Mutational analysis of an antibody Fv designed against autophagy-related protein 8

The target was autophagy-related protein 8 from Dictyostelium discoideum: MVHVSSFKNDHPLDKRREVAERIRSKYLDRIPVIVEKAPRSDAPDIDKKKYLVPADITVGKFVYEIRKHMTKVSAEKAIYLFVNNTIPPTAALISQIYERYKDEDGFLYITYSGENTFG

The starting Fv, numbered sequentially along each of its VH and VL chains, was: VH: QVQLVQSGAEVKKPGASVKVSCKASGYTFIRYSMNWVRQATGQGLEWMGWILPDFGFTGYAQKFQGRVTMTRNTSISTAYMELSSLRSEDTAVYYCARMPMPRGSYGDAYWGQGTTVTVSS VL: QSVLTQPPSVSAAPGQKVTISCSGSSSIMRRYPISWYQQLPGTAPKLLIYDNNKRPSGIPDRFSGSKSGTSATLGITGLQTGDEADYYCGTTVSFFSLTLVFGGGTKLTVL

Modelled complex:
Amino acid sequence: MVHVSSFKNDHPLDKRREVAERIRSKYLDRIPVIVEKAPRSDAPDIDKKKYLVPADITVGKFVYEIRKHMTKVSAEKAIYLFVNNTIPPTAALISQIYERYKDEDGFLYITYSGENTFG
Amino acid sequence: QVQLVQSGAEVKKPGASVKVSCKASGYTFIRYSMNWVRQATGQGLEWMGWILPDFGFTGYAQKFQGRVTMTRNTSISTAYMELSSLRSEDTAVYYCARMPMPRGSYGDAYWGQGTTVTVSS
Amino acid sequence: QSVLTQPPSVSAAPGQKVTISCSGSSSIMRRYPISWYQQLPGTAPKLLIYDNNKRPSGIPDRFSGSKSGTSATLGITGLQTGDEADYYCGTTVSFFSLTLVFGGGTKLTVL
Repeated sequence: MVHVSSFKNDHPLDKRREVAERIRSKYLDRIPVIVEKAPRSDAPDIDKKKYLVPADITVGKFVYEIRKHMTKVSAEKAIYLFVNNTIPPTAALISQIYERYKDEDGFLYITYSGENTFG
Repeated sequence: QVQLVQSGAEVKKPGASVKVSCKASGYTFIRYSMNWVRQATGQGLEWMGWILPDFGFTGYAQKFQGRVTMTRNTSISTAYMELSSLRSEDTAVYYCARMPMPRGSYGDAYWGQGTTVTVSS
Repeated sequence: QSVLTQPPSVSAAPGQKVTISCSGSSSIMRRYPISWYQQLPGTAPKLLIYDNNKRPSGIPDRFSGSKSGTSATLGITGLQTGDEADYYCGTTVSFFSLTLVFGGGTKLTVL
């Protein structure tokens, strides 16, 4: 089953591509990332979906930052990030994930869930 | 020529919210981030956060997470900073400023004139 | 507590030279260029120095900047009473929750 991002529904491809190119050319140390909840996940909602992420932080550090934007999440609640339906290594740099998994529009799309399996 | 013109002074009671505007001219508004910086009387400069008008990407200082919201209206080249649950220690001059991202060192920085926000009973 | 450290005040007589220091961690000072700002009383800050040692148009050459190791320095020669102001070092960084960093400021008194 293919998950269609609400961000992609809100913005046409040519606009997304133009903006991503502009961000990457002017903010060389930042990666444009869209974070959305997996379909049918019971994970808490987040109040921020759009991030310019420092290229040299790890996936694990990024999970920590995303959790700050969740409503009423317990410190013990596991939150898993998915890129292209795969859980990336927590020690991988966001720049490494971007190089491998960036969308055709130049954004990196990440899905989160309370479960360690996508779907 | 680049100008950043901010909205006028505000007097607020504790617990209220304030929304400061910053109208930009003389450059392509959507291509540069806008920073918000405040300064209490006799104190130094305190960064609050930034917004990139393209799609409204934001980053907030930890201290203000949950109380600050930065938005923009690209059709009128205007950025906004809203601070909620005001306390007396939020009394300060609030500046908008255009600054480049790191490693894109531009020779210019542009600051608005400042907006005084006073929070008192 | 400021990420960049400046002395709280300095003073010198008209015509003299003064320096203002700015120090920070190597993760900031080695990676990011330092700017300097002058803030005259009741006004917004004004850029004096960017990219460690470059002056914007209109800034006289008696203002200079340098950076070495984990320290940056603003130099002002030929001191004038109109130089009495607060001076801030600063930089734009790529940290997640911290993008614009300022030193605590240095008050310059011209005696």

Every judgement of binding here rests on a prediction, with structures and rankings alike computed rather than measured.

The first candidate combined VH R31Y with VL S97R and ranked far worse than the starting design. VH Arg31, in CDR-H1, had rested against the target's Arg22 and Lys26, while VL Ser97, in CDR-L3, had only grazed target Glu65. The mutant could not be placed reliably on the target, so no contacts were available to explain the decline or assign it to either mutation.

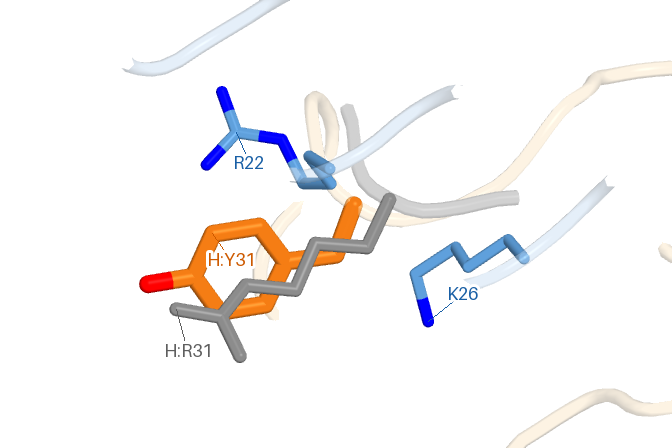
VH R31Y beside target Arg22 and Lys26, with the old side chain in gray, the new one in orange and target residues in blue. Here and below, any dashes link polar atoms that lie close in one sampled model; a bond that most other predictions lack is treated as absent in the text.

VL F96V probably ranked worse, and the starting design remained the incumbent. The CDR-L3 phenylalanine had covered a largely hydrophobic target patch formed by Tyr51, Val53, Pro54, Ile57, Phe62 and Glu65. Valine no longer reached Tyr51, Val53 or Phe62, suggesting that it was too small for this surface.

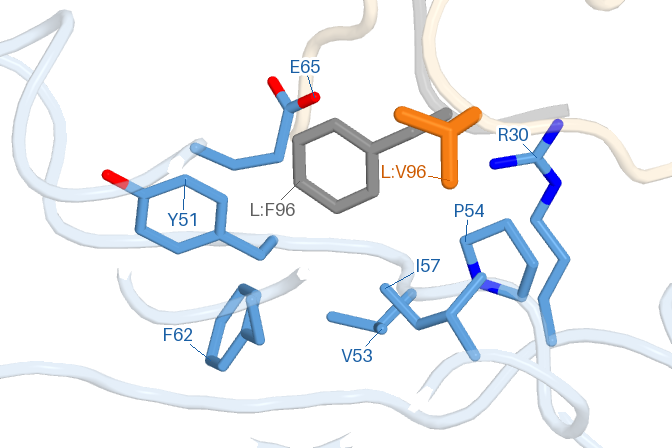
VL F96V with target Tyr51, Val53, Pro54, Ile57, Phe62 and Glu65.

A candidate carrying VH F57V/M101L and VL S94K ranked far worse. In CDR-H2, VH Phe57 had nestled among target Ile23, Lys50, Tyr51, Leu52 and Phe107. VH Met101, in CDR-H3, had lain against target Tyr27, and VL Ser94, in CDR-L3, had hydrogen-bonded to target Asp29. Loss of the aromatic ring was a plausible cause, but no trustworthy complex emerged and the mutations were not separated.

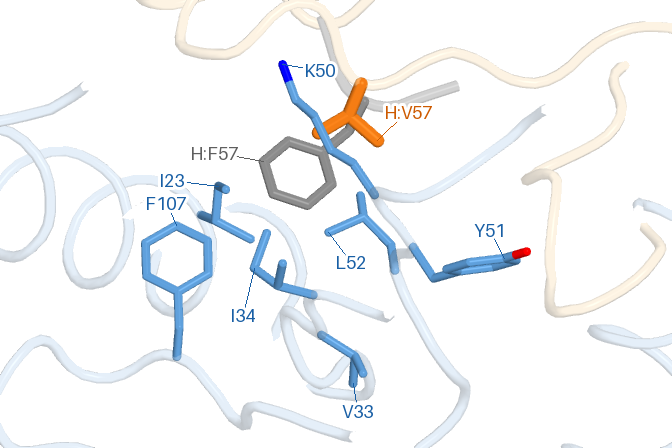
VH F57V among target Ile23, Lys50, Tyr51, Leu52 and Phe107.

Pairing VH R103Y with VL Y32H also gave a far worse ranking. VH Arg103, in CDR-H3, had formed a salt bridge with target Asp29, which tyrosine merely leaned against. In CDR-L1, VL Tyr32 had brushed the same aspartate, whereas histidine made no lasting contact. Removing a charged partner from Asp29 may have been costly, although either mutation could have contributed.

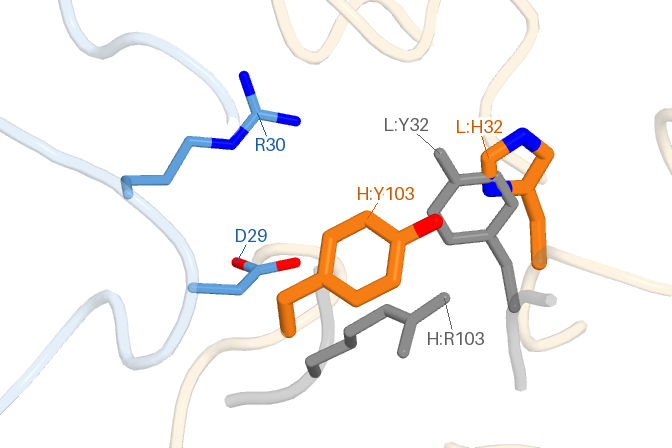
VH R103Y and VL Y32H near target Asp29 and Arg30, with the old binder superimposed on the new pose.

VH M101I ranked better and became the incumbent. Methionine had contacted target Tyr27, whereas the shorter, branched isoleucine settled against the neighbouring helical residue Lys26. The hydrocarbon portion of a lysine can accommodate such a side chain, but this exchange of contacts did not clearly explain the gain.

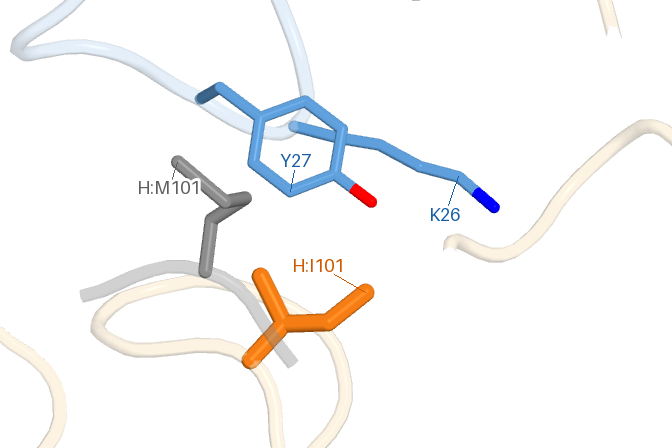
VH M101I near target Lys26 and Tyr27, with the old binder superimposed on the new pose.

With VH I30T/L52I the design ranked slightly better, and both mutations were carried forward. VH position 30, in CDR-H1, made only glancing contact with target Arg22 before and after. In CDR-H2, VH Ile52 kept the leucine's contacts with target Tyr27 and Leu52 but lost that with Ile23. Neither observation accounted for the small improvement.

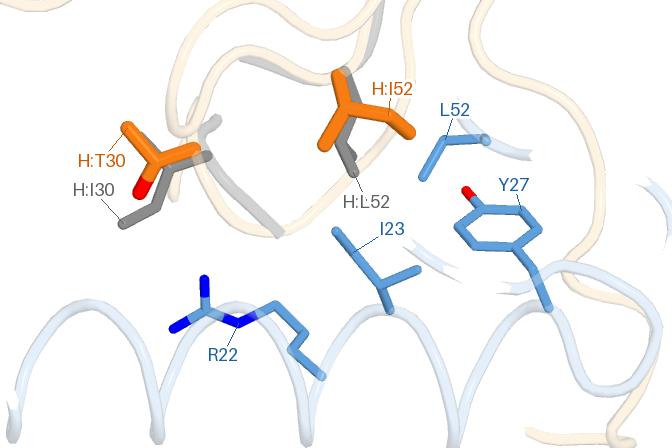
VH I30T/L52I with target Arg22, Ile23, Tyr27 and Leu52.

The combination of VH T58D/R103F and VL F96W ranked far worse. VH Asp58, in CDR-H2, kept the threonine's backbone hydrogen bond to target Lys48 and added a salt bridge. VL Trp96 covered the same patch as phenylalanine, adding hydrogen bonds to target Glu65 and, through its backbone, Arg30. VH Phe103, however, lost the arginine's hold on target Leu28 and the backbone of Ser25. That loss, or the bulk of tryptophan, may have outweighed the new polar contacts.

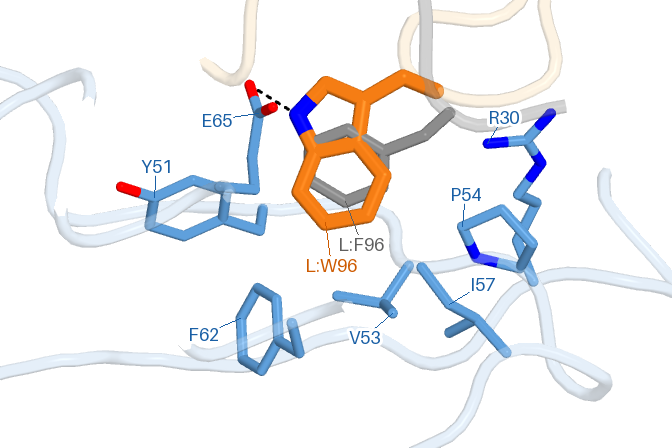
VL F96W with target Arg30, Tyr51, Val53, Pro54, Ile57, Phe62 and Glu65.

The single mutation VH R31H ranked better and was retained. Arginine had placed its positive charge close to that of target Arg22. Histidine preserved the packing there and a backbone hydrogen bond to target Lys26, while also hydrogen-bonding to Arg22. Because histidine is mostly neutral, the gain plausibly reflected relief of repulsion beside this basic stretch of helix.

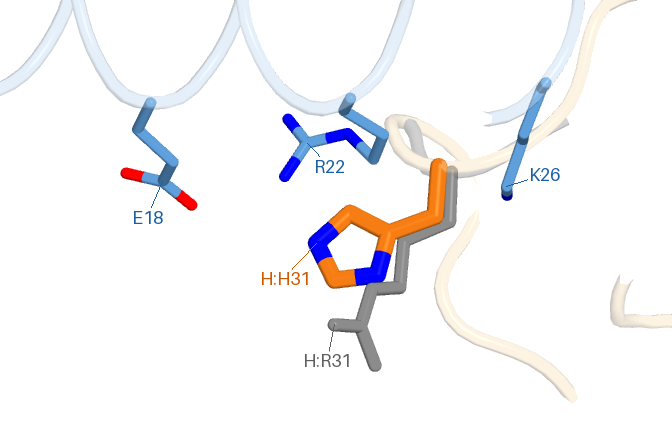
VH R31H beside target Glu18, Arg22 and Lys26.

At the same position, VH H31D ranked worse than the new incumbent. Aspartate formed a salt bridge with target Arg22 but did not lie against it as histidine had, and elsewhere VL Phe96 lost contact with target Tyr51 and Val53. A complementary charge apparently did not compensate for the lost packing.

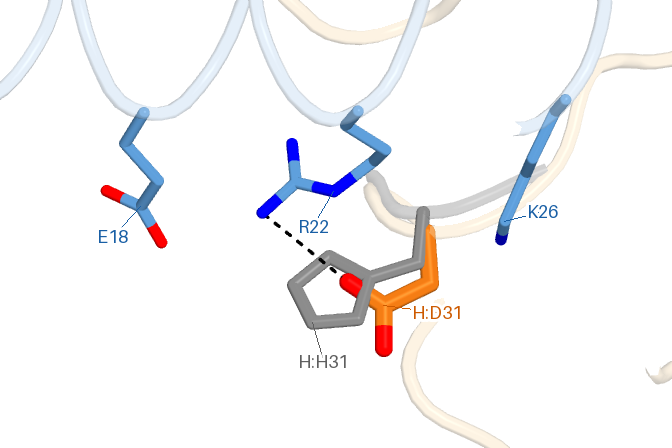
VH H31D beside target Glu18, Arg22 and Lys26.

VL R31H left the ranking about the same and was not adopted. The CDR-L1 arginine had formed salt bridges with target Asp29 and Asp56, whereas histidine had no persistent partner. These ion pairs may have contributed little, as is common for exposed charges, or new hydrogen bonds elsewhere may have offset their loss.

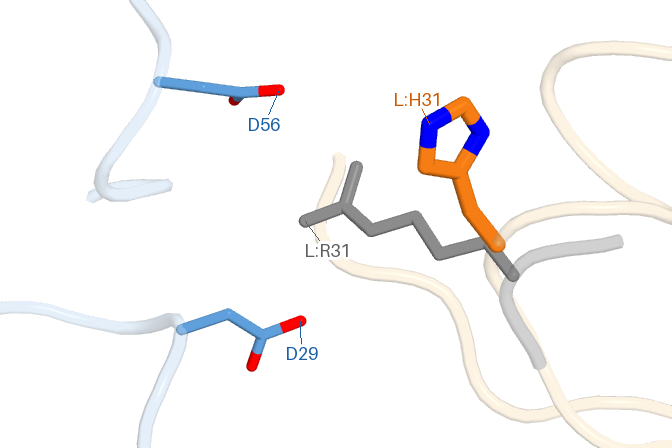
VL R31H with target Asp29 and Asp56.

VH H31Y ranked roughly level with the incumbent, which kept its histidine. Tyrosine gave up the hydrogen bond to target Arg22 but maintained the packing against it and the backbone bond to Lys26. Taken together, the variants at this position suggested that an uncharged ring against Arg22 mattered more than a polar bond to it.

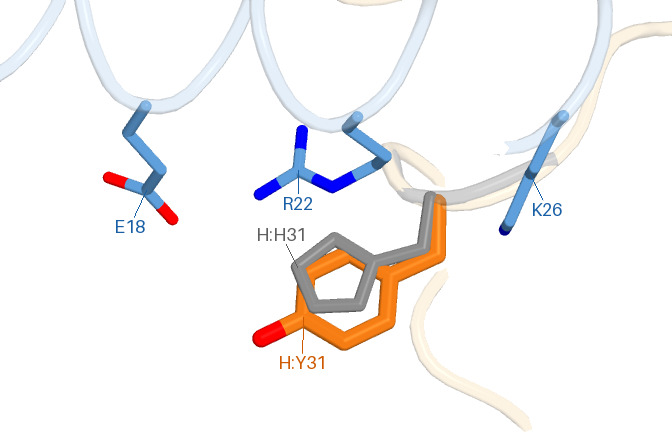
VH H31Y beside target Glu18, Arg22 and Lys26.

When VH I101M was joined to VL F95G, the candidate ranked far worse. The restored methionine contacted target Tyr27 as well as Lys26, and the CDR-L3 glycine kept the phenylalanine's backbone hydrogen bond to target Arg30. Elsewhere CDR-L3 gained hydrogen bonds, but VH Trp50 lost contact with target Tyr27 and Arg30, and VH Ser33 lost its bond to Tyr27. Glycine may have loosened the loop, although the contacts did not explain so large a fall.

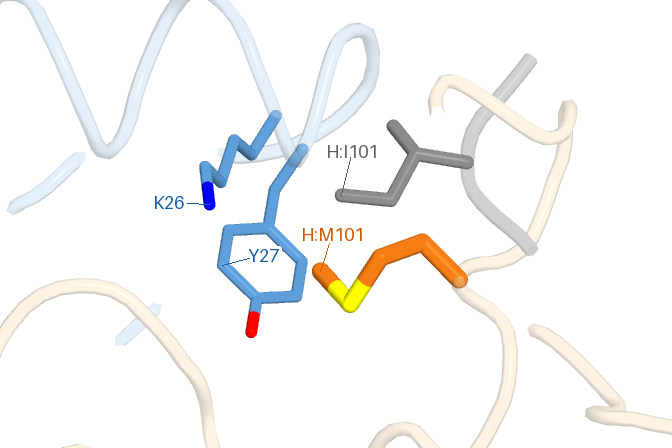
VH I101M near target Lys26 and Tyr27.

A slightly worse ranking followed VH F55L. The CDR-H2 phenylalanine had occupied a target pocket lined by Phe7, His11, Lys15, Arg16, Val19 and Phe107. Leucine retained the backbone hydrogen bond to target Lys50 and much of the packing, but fell short of Arg16 and Phe107, consistent with a smaller hydrophobic residue filling the pocket less completely.

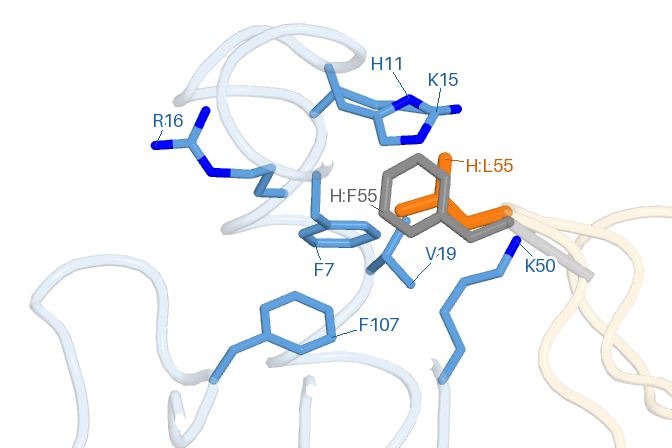
VH F55L among target Phe7, His11, Lys15, Arg16, Val19, Lys50 and Phe107.

VH I101M together with VL F95G/S97I ranked slightly better and replaced the incumbent. VH Met101 contacted target Tyr27 in place of Lys26, and VL Gly95 kept the backbone bond to target Arg30. VL Ile97 lightly touched target Arg30 and Lys48, where serine had made no stable contact. Nearby, VL Ser94 and the VL Phe96 backbone gained hydrogen bonds to Arg30, and VL Leu98 met Tyr27. Only VL S97I distinguished this candidate from the much poorer double mutant, so it accounted for the recovery in this background, perhaps by shaping the loop, since its own contacts were marginal.

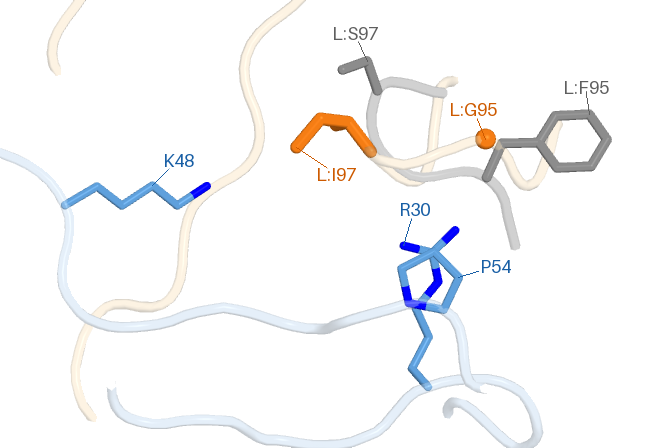
VL F95G/S97I with target Arg30, Lys48 and Pro54.

VH D54N ranked far worse. Both residues, in CDR-H2, rested against target Val19, but asparagine could not maintain the aspartate's salt bridge with target Arg22. Although some other contacts shifted, the similar size of the two side chains pointed to the lost charge as the likely cause.

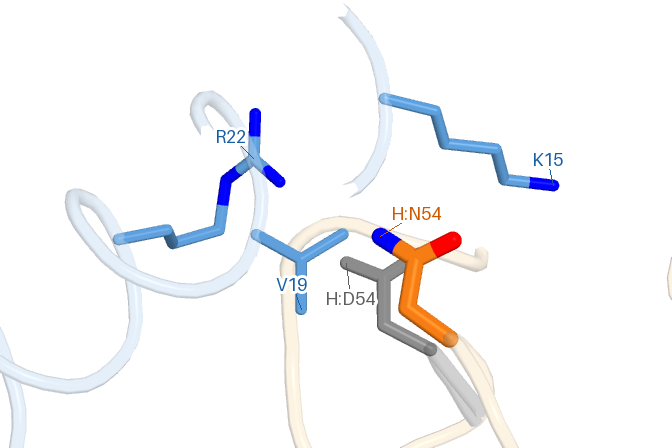
VH D54N beside target Lys15, Val19 and Arg22.

Tested again in the updated background, VH H31D ranked slightly worse. Aspartate once more exchanged histidine's packing and hydrogen bond with target Arg22 for a salt bridge. With VH Asp54 already paired to that arginine, another acid may have had little to add.

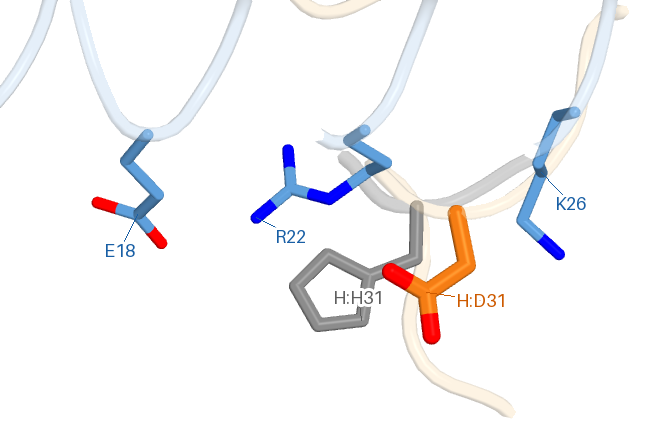
VH H31D with target Glu18, Arg22 and Lys26.

The best design overall carried VH I30T/R31H/L52I and VL F95G/S97I, with VH position 101 returned to methionine. It ranked far better than the starting design, and its interface was predicted with confidence. Its sequence was: VH: QVQLVQSGAEVKKPGASVKVSCKASGYTFTHYSMNWVRQATGQGLEWMGWIIPDFGFTGYAQKFQGRVTMTRNTSISTAYMELSSLRSEDTAVYYCARMPMPRGSYGDAYWGQGTTVTVSS VL: QSVLTQPPSVSAAPGQKVTISCSGSSSIMRRYPISWYQQLPGTAPKLLIYDNNKRPSGIPDRFSGSKSGTSATLGITGLQTGDEADYYCGTTVSGFILTLVFGGGTKLTVL

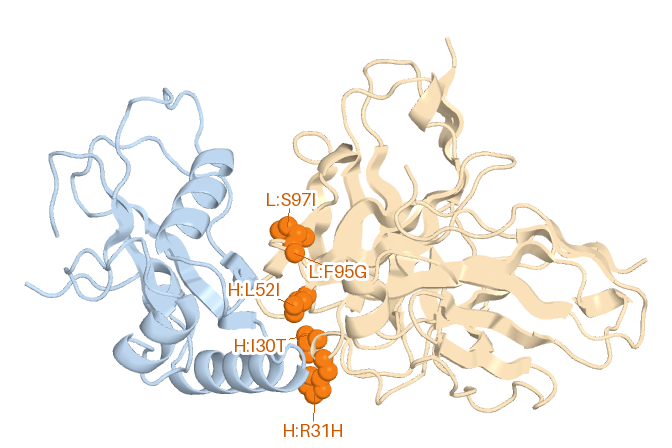
The final complex, with the target in pale blue, the binder in pale orange and side chains that differ from the start as orange spheres.

Against this target, the predictions favored an interface carried by CDR-H2 and CDR-L3. Phenylalanine was preferred to a smaller aliphatic residue at VH 55, in the pocket around target Phe7 and Phe107, and probably at VL 96, on the patch around target Ile57 and Phe62. VH Phe57 lay along the target strand from Lys50 to Leu52, although its role was never isolated. Target Arg22 was best served by a negative charge at VH 54 and an uncharged ring at VH 31. A hydrophobic residue at VH 101 suited target Lys26 and Tyr27, while CDR-L3 held target Arg30 largely through backbone hydrogen bonds.

The predictions argued against neutralizing VH Asp54, shrinking the aromatic anchors, or placing arginine or aspartate at VH 31. Aromatic replacements for VH Arg103 appeared only in far worse candidates, though always alongside other mutations, and VL Gly95 ranked well only in the company of VL Ile97. An added salt bridge or hydrogen bond was not in itself a reliable sign of stronger predicted binding.